# Shaping a minibinder against SirA

The starting design is a helical minibinder of 94 residues, set against SirA, the sporulation inhibitor of replication protein from Bacillaceae. A structure prediction model supplies every structure and binding outcome here; none is measured.

Target sequence: MRYYELFNVTEDVASSYLGKEMKLFQLFEEREQARKHTQPIYDRQINYITTSMPEEEIKQIFLSRYKEEDANRFVAASDGNPKNQCALMLDAKKICLQAEGDLQAETDVFDLLREVNGFFFAVNVNDRRFGWLKPYEKQSVL

Starting design: NDEEKREILLNKFYFNFYLLRDQAKELLEDLKSGKKSPEEAKKELEKIDKKFIKVLDNFKKNFPDIDDEIIEEIIERFDEVINKVLKALKEKKN

Backbone model:
């Protein structure tokens, strides 16, 4: 069972931390390791560097591809491979993703989300996996 | 709304503490790699420490009811890195 959290990082931070993804990951790692009464320090640091998910756009994409089991809870259909499953929870601040089977299970979800504007940073603290869903490029060009 | 502005300010302070700690971590790396001399690193460490003290004083002024355990955690995380830089400076002098 692989567990990821996806955050929409602000452009300023995404630009400033290009090539410094380990430092960004360490913030989420510290939150996971923090004692419960001091965890809000790290939650607030994360909140400052992140912005809201484009919930409606993401929800429409998930509804077109996946089965909704509950409000904002989705199961990635296993039509091509029944061994590969993702459970998704969409919320204003993040996407929670649980994946089973081959890495293709979460990779398919990541590929879908690359179509959405934003600087999505994925973290799996337990497996020490992290990264941007797509290479940094300026999101707005006039 | 003033409550939303206070939440934004609170989050900004918490992130400023993170940035100061990250600056000290970068200084440690620069000292160990030889990119900065011990003399340059000592001067920069003093600047980082002064900035931390100013930010902490302003934080307490803006949020006087903040739990002391929160303040202690912020100081402890910063001091852990500062102590690593001080150890590295001592090793370079000996």
């Amino acid at each position: 069972m692989r567990y990821y959290e996806l955050f929409n990082v602000t452009e300023d931070v995404a630009s400033s931390y290009l090539g410094k993804e380990m430092k960004l990951f360490q913030l989420f790692e510290e939150r996971e390791q923090a004692r419960k009464h001091t965890q809000p320090i790290y939650d607030r640091q994360i909140n400052y560097i992140t912005t809201s998910m484009p919930e409606e756009e993401i929800k429409q994409i998930f509804l077109s591809r996946y089965k909704e089991e509950d409000a904002n809870r989705f199961v990635a259909a296993s039509d091509g491979n029944p061994k590969n499953q993702c459970a998704l929870m969409l919320d204003a601040k993040k996407i929670c993703l649980q994946a089973e089977g081959d890495l293709q299970a979460e990779t398919d979800v990541f590929d879908l989300l690359r179509e959405v504007n934003g600087f999505f940073f994925a973290v799996n603290v337990n497996d020490r996996r992290f990264g941007w869903l797509k290479p940094y490029e300026k999101q707005s060009v006039l | 709304n003033d409550e939303e502005k206070r939440e934004i300010l609170l989050n900004k302070f918490y992130f400023n503490f993170y940035l100061l700690r990250d600056q000290a971590k970068e200084l440690l790396e620069d000292l160990k790699s030889g990119k900065k001399s011990p003399e340059e690193a000592k001067k920069e460490l003093e600047k980082i420490d002064k900035k931390f003290i100013k930010v902490l004083d302003n934080f307490k002024k803006n949020f006087p009811d903040i739990d002391d355990e929160i303040i202690e955690e912020i100081i402890e995380r910063f001091d852990e890195v500062i102590n690593k830089v001080l150890k590295a400076l001592k090793e370079k002098k000996n």

The binder's first helix makes most of the contacts. Its E7, L10, N11, K12, Y14 and F15 lie along target residues I41, R44, Q45, Y48 and I49. Further on, binder Y18 rests against target L27, while binder R21, D22 and E26 form salt bridges with the target's E30, K23 and K20. The third helix meets the target between R35 and Y42.

Each round makes changes to the binder and is compared with the parent sequence, the best design so far.

## The charged contacts of the first helix

Round 1. How would you describe the impact of E7Y/Y14R/E69H on binding?

Prediction: Negative, most likely. The variant has no reliable pose. In the parent, E7 pairs with target R44, Y14 lies against target I41 and R44, and E69 touches target H37. Losing an acid and adding an arginine near R44 may be unfavorable, but no change is tested alone.

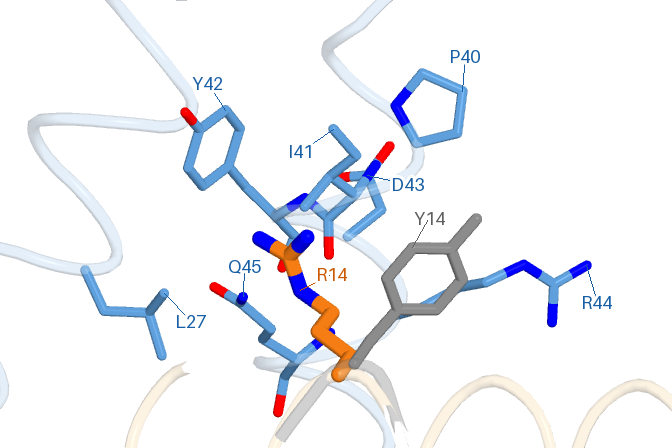
Y14R laid onto the parent's pose near target I41, R44 and Q45, with the old side chain gray, the new one orange and target residues blue. Throughout, dashed lines are the polar contacts of just the one model drawn; only those that persist from model to model count as bonds in the text.

Round 2. Can N11D/R21K be regarded as beneficial for engaging the target?

Prediction: Yes, highly beneficial, and this becomes the parent sequence. Position 11 trades a hydrogen bond and packing for a salt bridge with target R44, while K21 preserves the bridge to target E30. Binder Y18 also gains a hydrogen bond to target Y17. The credit belongs to the pair.

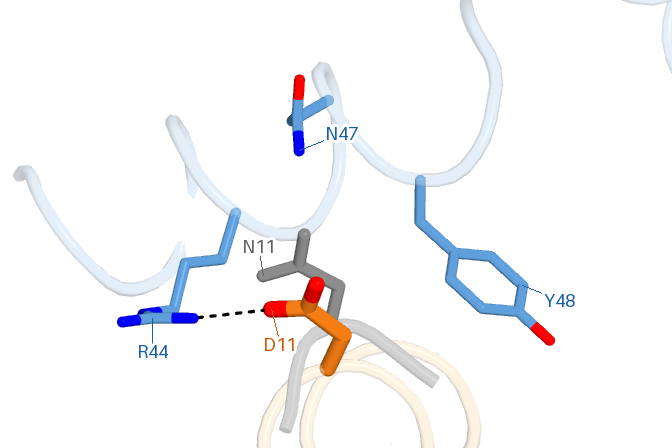
N11D beside target R44, N47 and Y48.

Round 3. Might the D11N/K21E variant be expected to bind more poorly?

Prediction: Yes, far poorer binding is expected. Both positions give up the charges behind their salt bridges, and no dependable pose emerges. Asparagine merely restores the starting residue, whereas E21 puts an acid where a base faced target E30, so repulsion is a plausible cause.

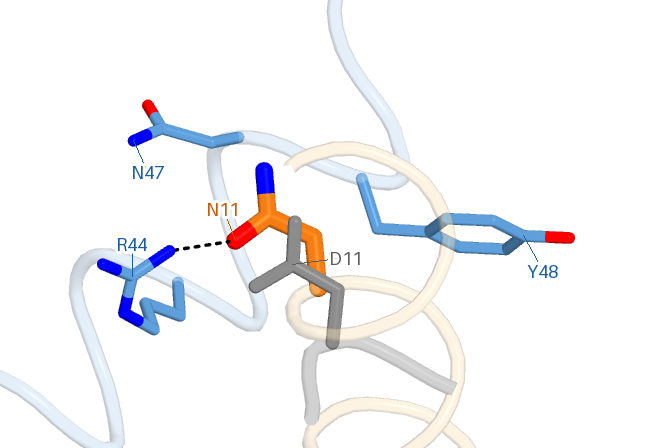
D11N beside target R44, N47 and Y48.

Round 4. In your view, is E29R a gain or a loss for binding?

Prediction: Seemingly a loss. E29 only brushes target K23, and arginine finds no lasting partner. Elsewhere some packing appears, but hydrogen bonds to target Y17 and Q26 disappear. An acid may suit the neighborhood of K23 better, even with little direct contact.

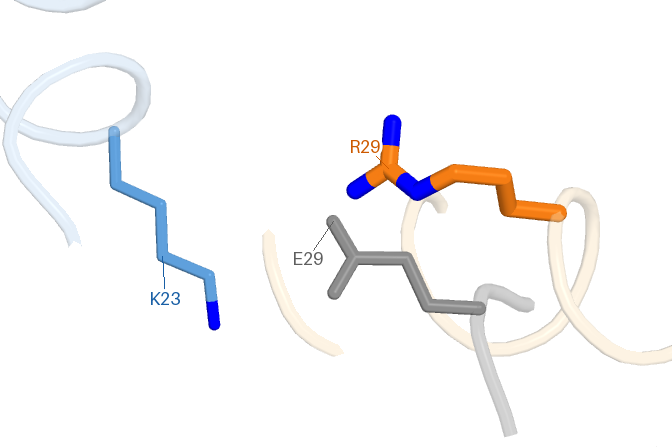
E29R near target K23.

## The aromatic middle of the first helix

Round 5. Would you estimate that D11W/Y14L improves, impairs or maintains binding?

Prediction: Likely impairs it severely. The model cannot place this variant with confidence. It removes both the acid paired with target R44 and the ring lying against target I41 and R44, and either could matter.

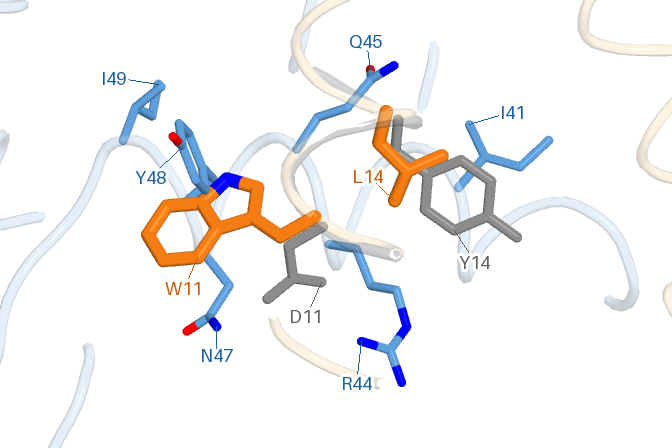
D11W/Y14L laid onto the parent's pose near target I41, R44, Q45 and Y48.

Round 6. What impact would you expect Y14I alone to have on binding?

Prediction: Negative, most likely. Isoleucine touches target I41 and Q45, but the packing against R44 and the backbone hydrogen bond to Q45 are gone. A short, branched side chain probably covers this surface less well than a broad ring.

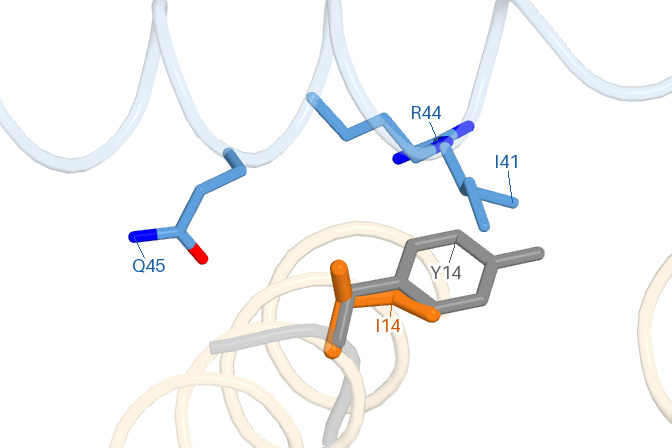
Y14I beside target I41, R44 and Q45.

Round 7. Can F15W be regarded as beneficial for binding?

Prediction: Yes, it is beneficial, and W15 joins the parent sequence. Phenylalanine rests on target Y48 and I49; tryptophan keeps both and also reaches Y17 and Q45. The larger ring seems to fill this largely hydrophobic spot more fully, although binder Y18 loses its hydrogen bond to target Y17.

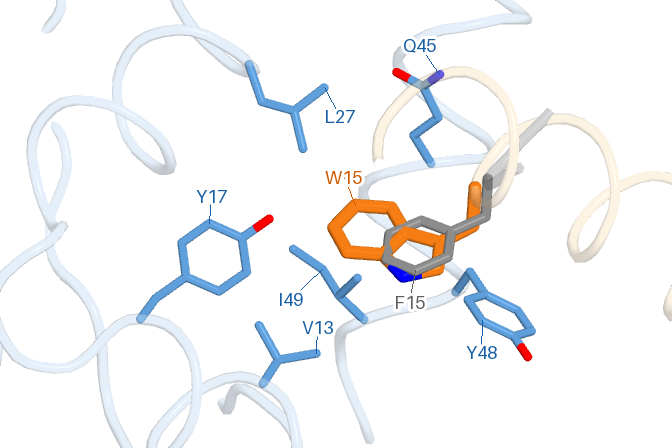
F15W among target Y17, Q45, Y48 and I49.

Round 8. Might Y14V be expected to weaken binding?

Prediction: Yes, much weaker binding is expected. Valine touches target I41 and Q45 and keeps the backbone hydrogen bond, but does not reach R44. That bond is evidently not enough, which again suggests that the bulk of the side chain matters.

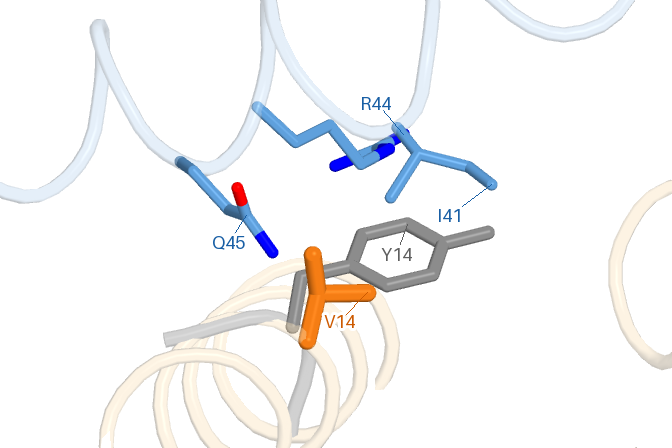
Y14V beside target I41, R44 and Q45.

## The flanks of the interface and the third helix

Round 9. Would you call I8R/K25R/E73Y a gain or a loss for binding?

Prediction: Seemingly a large gain, and all three changes enter the parent sequence. Where I8 had no stable contact, R8 lies against target Y48 and hydrogen bonds to its backbone. R25 keeps the hydrogen bond to target Q26 and adds packing there and a salt bridge to E30, despite the like charge of K23 nearby.

On the third helix, Y73 gives up the salt bridge to target R35 but retains the packing on T38, I41 and Y42 and the hydrogen bond to Y42. A ring plausibly suits that partly hydrophobic patch, though this round cannot separate the three contributions.

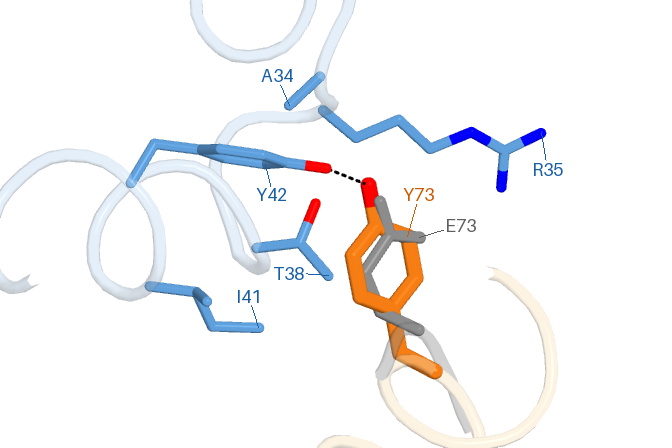
E73Y among target R35, T38, I41 and Y42.

Round 10. By your estimate, does K12M/Y18F improve, impair or maintain binding?

Prediction: Likely maintains it, so the parent stays. Methionine leans on target Y48 as lysine does. F18 loses the hydrogen bonds to the backbone of target K23 and L27 but still presses against L27 and Q45, suggesting that the ring matters more than its hydroxyl.

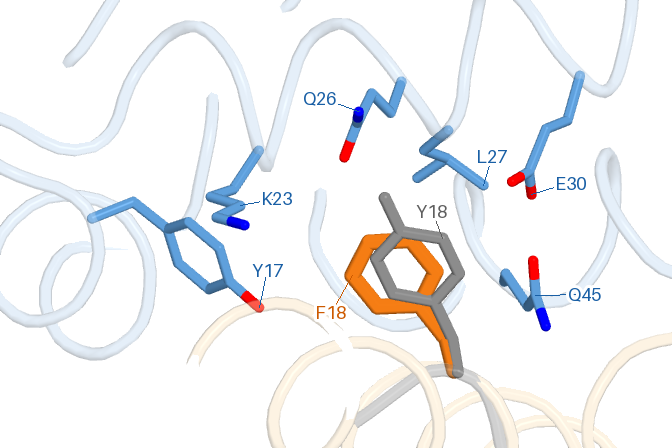
Y18F near target K23, L27 and Q45.

## The surface around target R44 and Y48

Round 11. How would you describe the effect of R8L on binding?

Prediction: Negligible, most likely, and R8 is kept. Leucine still lies against target Y48 but cannot hydrogen bond to its backbone. That bond appears dispensable.

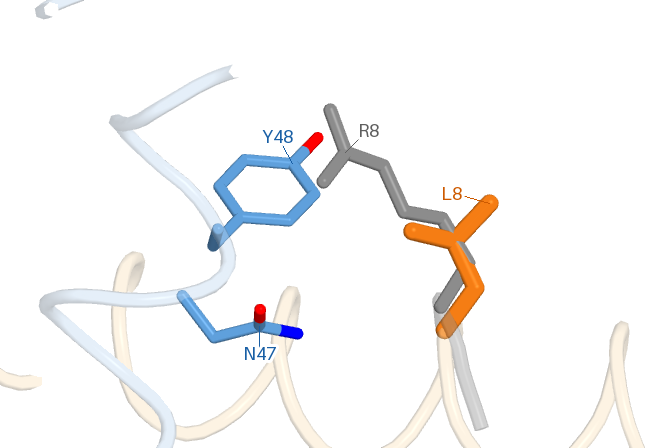
R8L beside target N47 and Y48.

Round 12. Can L10R/K12F be considered beneficial for engaging the target?

Prediction: No, it is detrimental. Both positions keep their packing partners, target R44 and Y48 respectively, but R10 brings a positive charge close to R44. Repulsion is a reasonable explanation, though F12 may contribute.

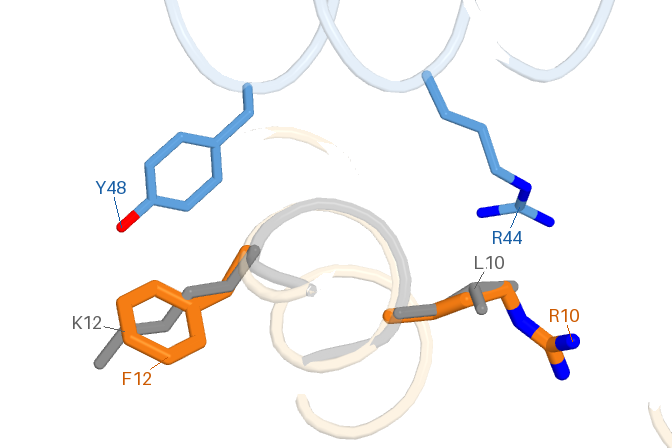
L10R/K12F beside target R44 and Y48.

Round 13. Might D11N on its own be expected to bind more poorly?

Prediction: No; binding should be similar, and D11 remains. Asparagine replaces the salt bridge to target R44 with a hydrogen bond and keeps the packing on R44 and Y48, while losing a hydrogen bond to N47. This points toward K21E as the main trouble in round 3, although the parent has changed since then.

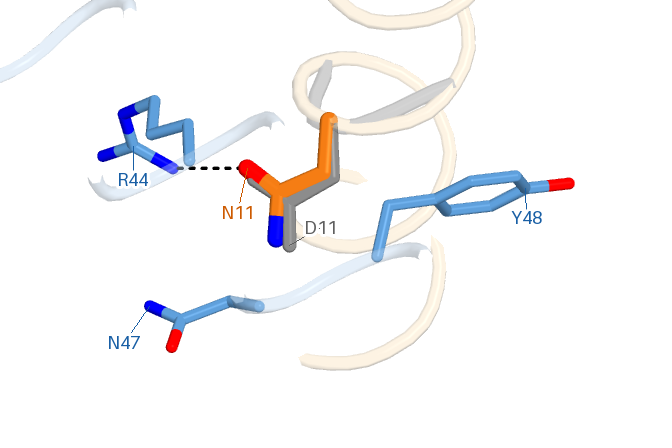
D11N beside target R44, N47 and Y48.

Round 14. Do you see R8E as a gain or a loss for binding?

Prediction: Seemingly neither, so the parent stands. Glutamate loses the hydrogen bond and only grazes target Y48. Since position 8 accepts a base, an acid or leucine, the gain in round 9 probably owes more to R25, Y73 or both.

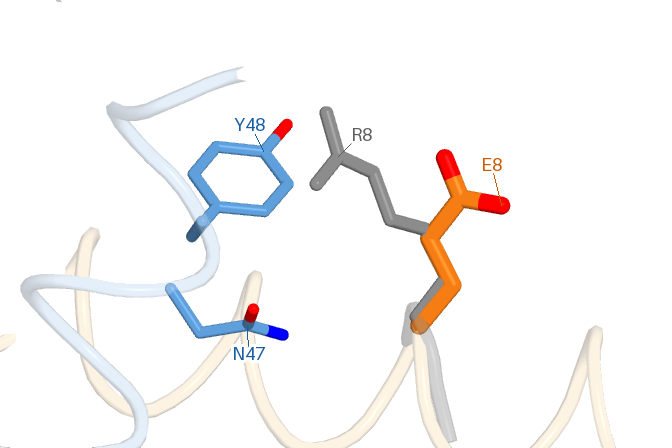
R8E near target N47 and Y48.

Round 15. Would you estimate that Y14I/R25F/I70A improves, impairs or maintains binding?

Prediction: Likely impairs it greatly. F25 loses its hold on target Q26 and E30, and A70 scarcely reaches target I41, which I70 packs against. I14 retains the tyrosine's contacts this time, so they do not reveal its share of the loss, though it was unfavorable alone in round 6.

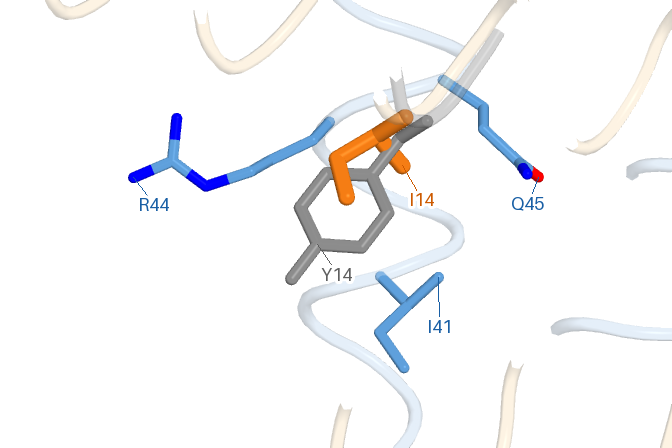
Y14I beside target I41, R44 and Q45.

Round 16. What impact would you expect from L10A on binding?

Prediction: Negligible, most likely, and L10 stays. Alanine gives up nearly all of leucine's contact with target R44, so that packing seems to contribute little.

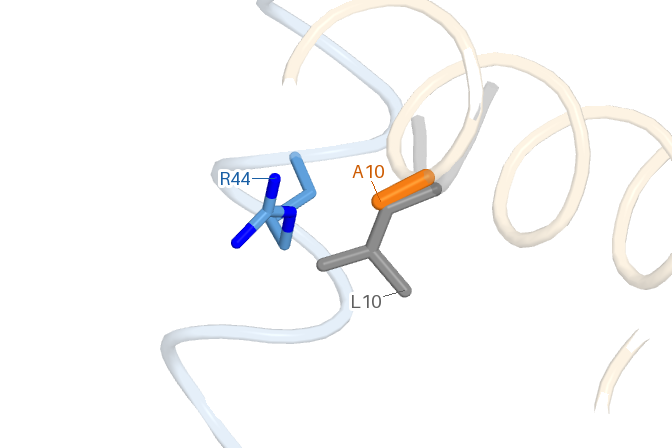
L10A beside target R44.

## What SirA wants from a binder

The best design comes from round 9 and carries I8R/N11D/F15W/R21K/K25R/E73Y. It is predicted to bind far better than the starting design, with a confidently modelled interface.

Final design: NDEEKRERLLDKFYWNFYLLKDQARELLEDLKSGKKSPEEAKKELEKIDKKFIKVLDNFKKNFPDIDDEIIEYIIERFDEVINKVLKALKEKKN

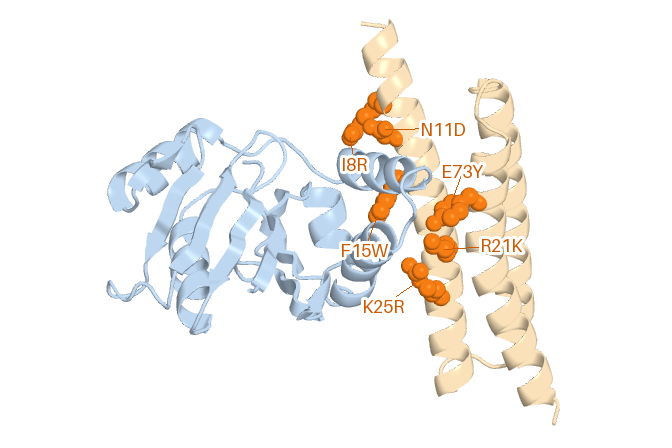
The final complex, with the target pale blue, the binder pale orange and side chains that differ from the start as orange spheres.

The predictions favor an aromatic center on the binder: tyrosine at 14 against target I41 and R44, tryptophan at 15 among target Y17, Y48 and I49, and a ring at 18 against target L27. Around it, they favor bases at binder positions 21 and 25 facing target E30, and aspartate or asparagine at 11 facing target R44. Binder I70 and Y73 cover the target patch around I41, though their individual value is untested.

Binder positions 8 and 10 look forgiving, and 12 appears to accept methionine. The predictions argue against smaller aliphatic residues at 14 and arginine at 29. Less directly, they also discourage an acid facing target E30 or added positive charge beside target R44.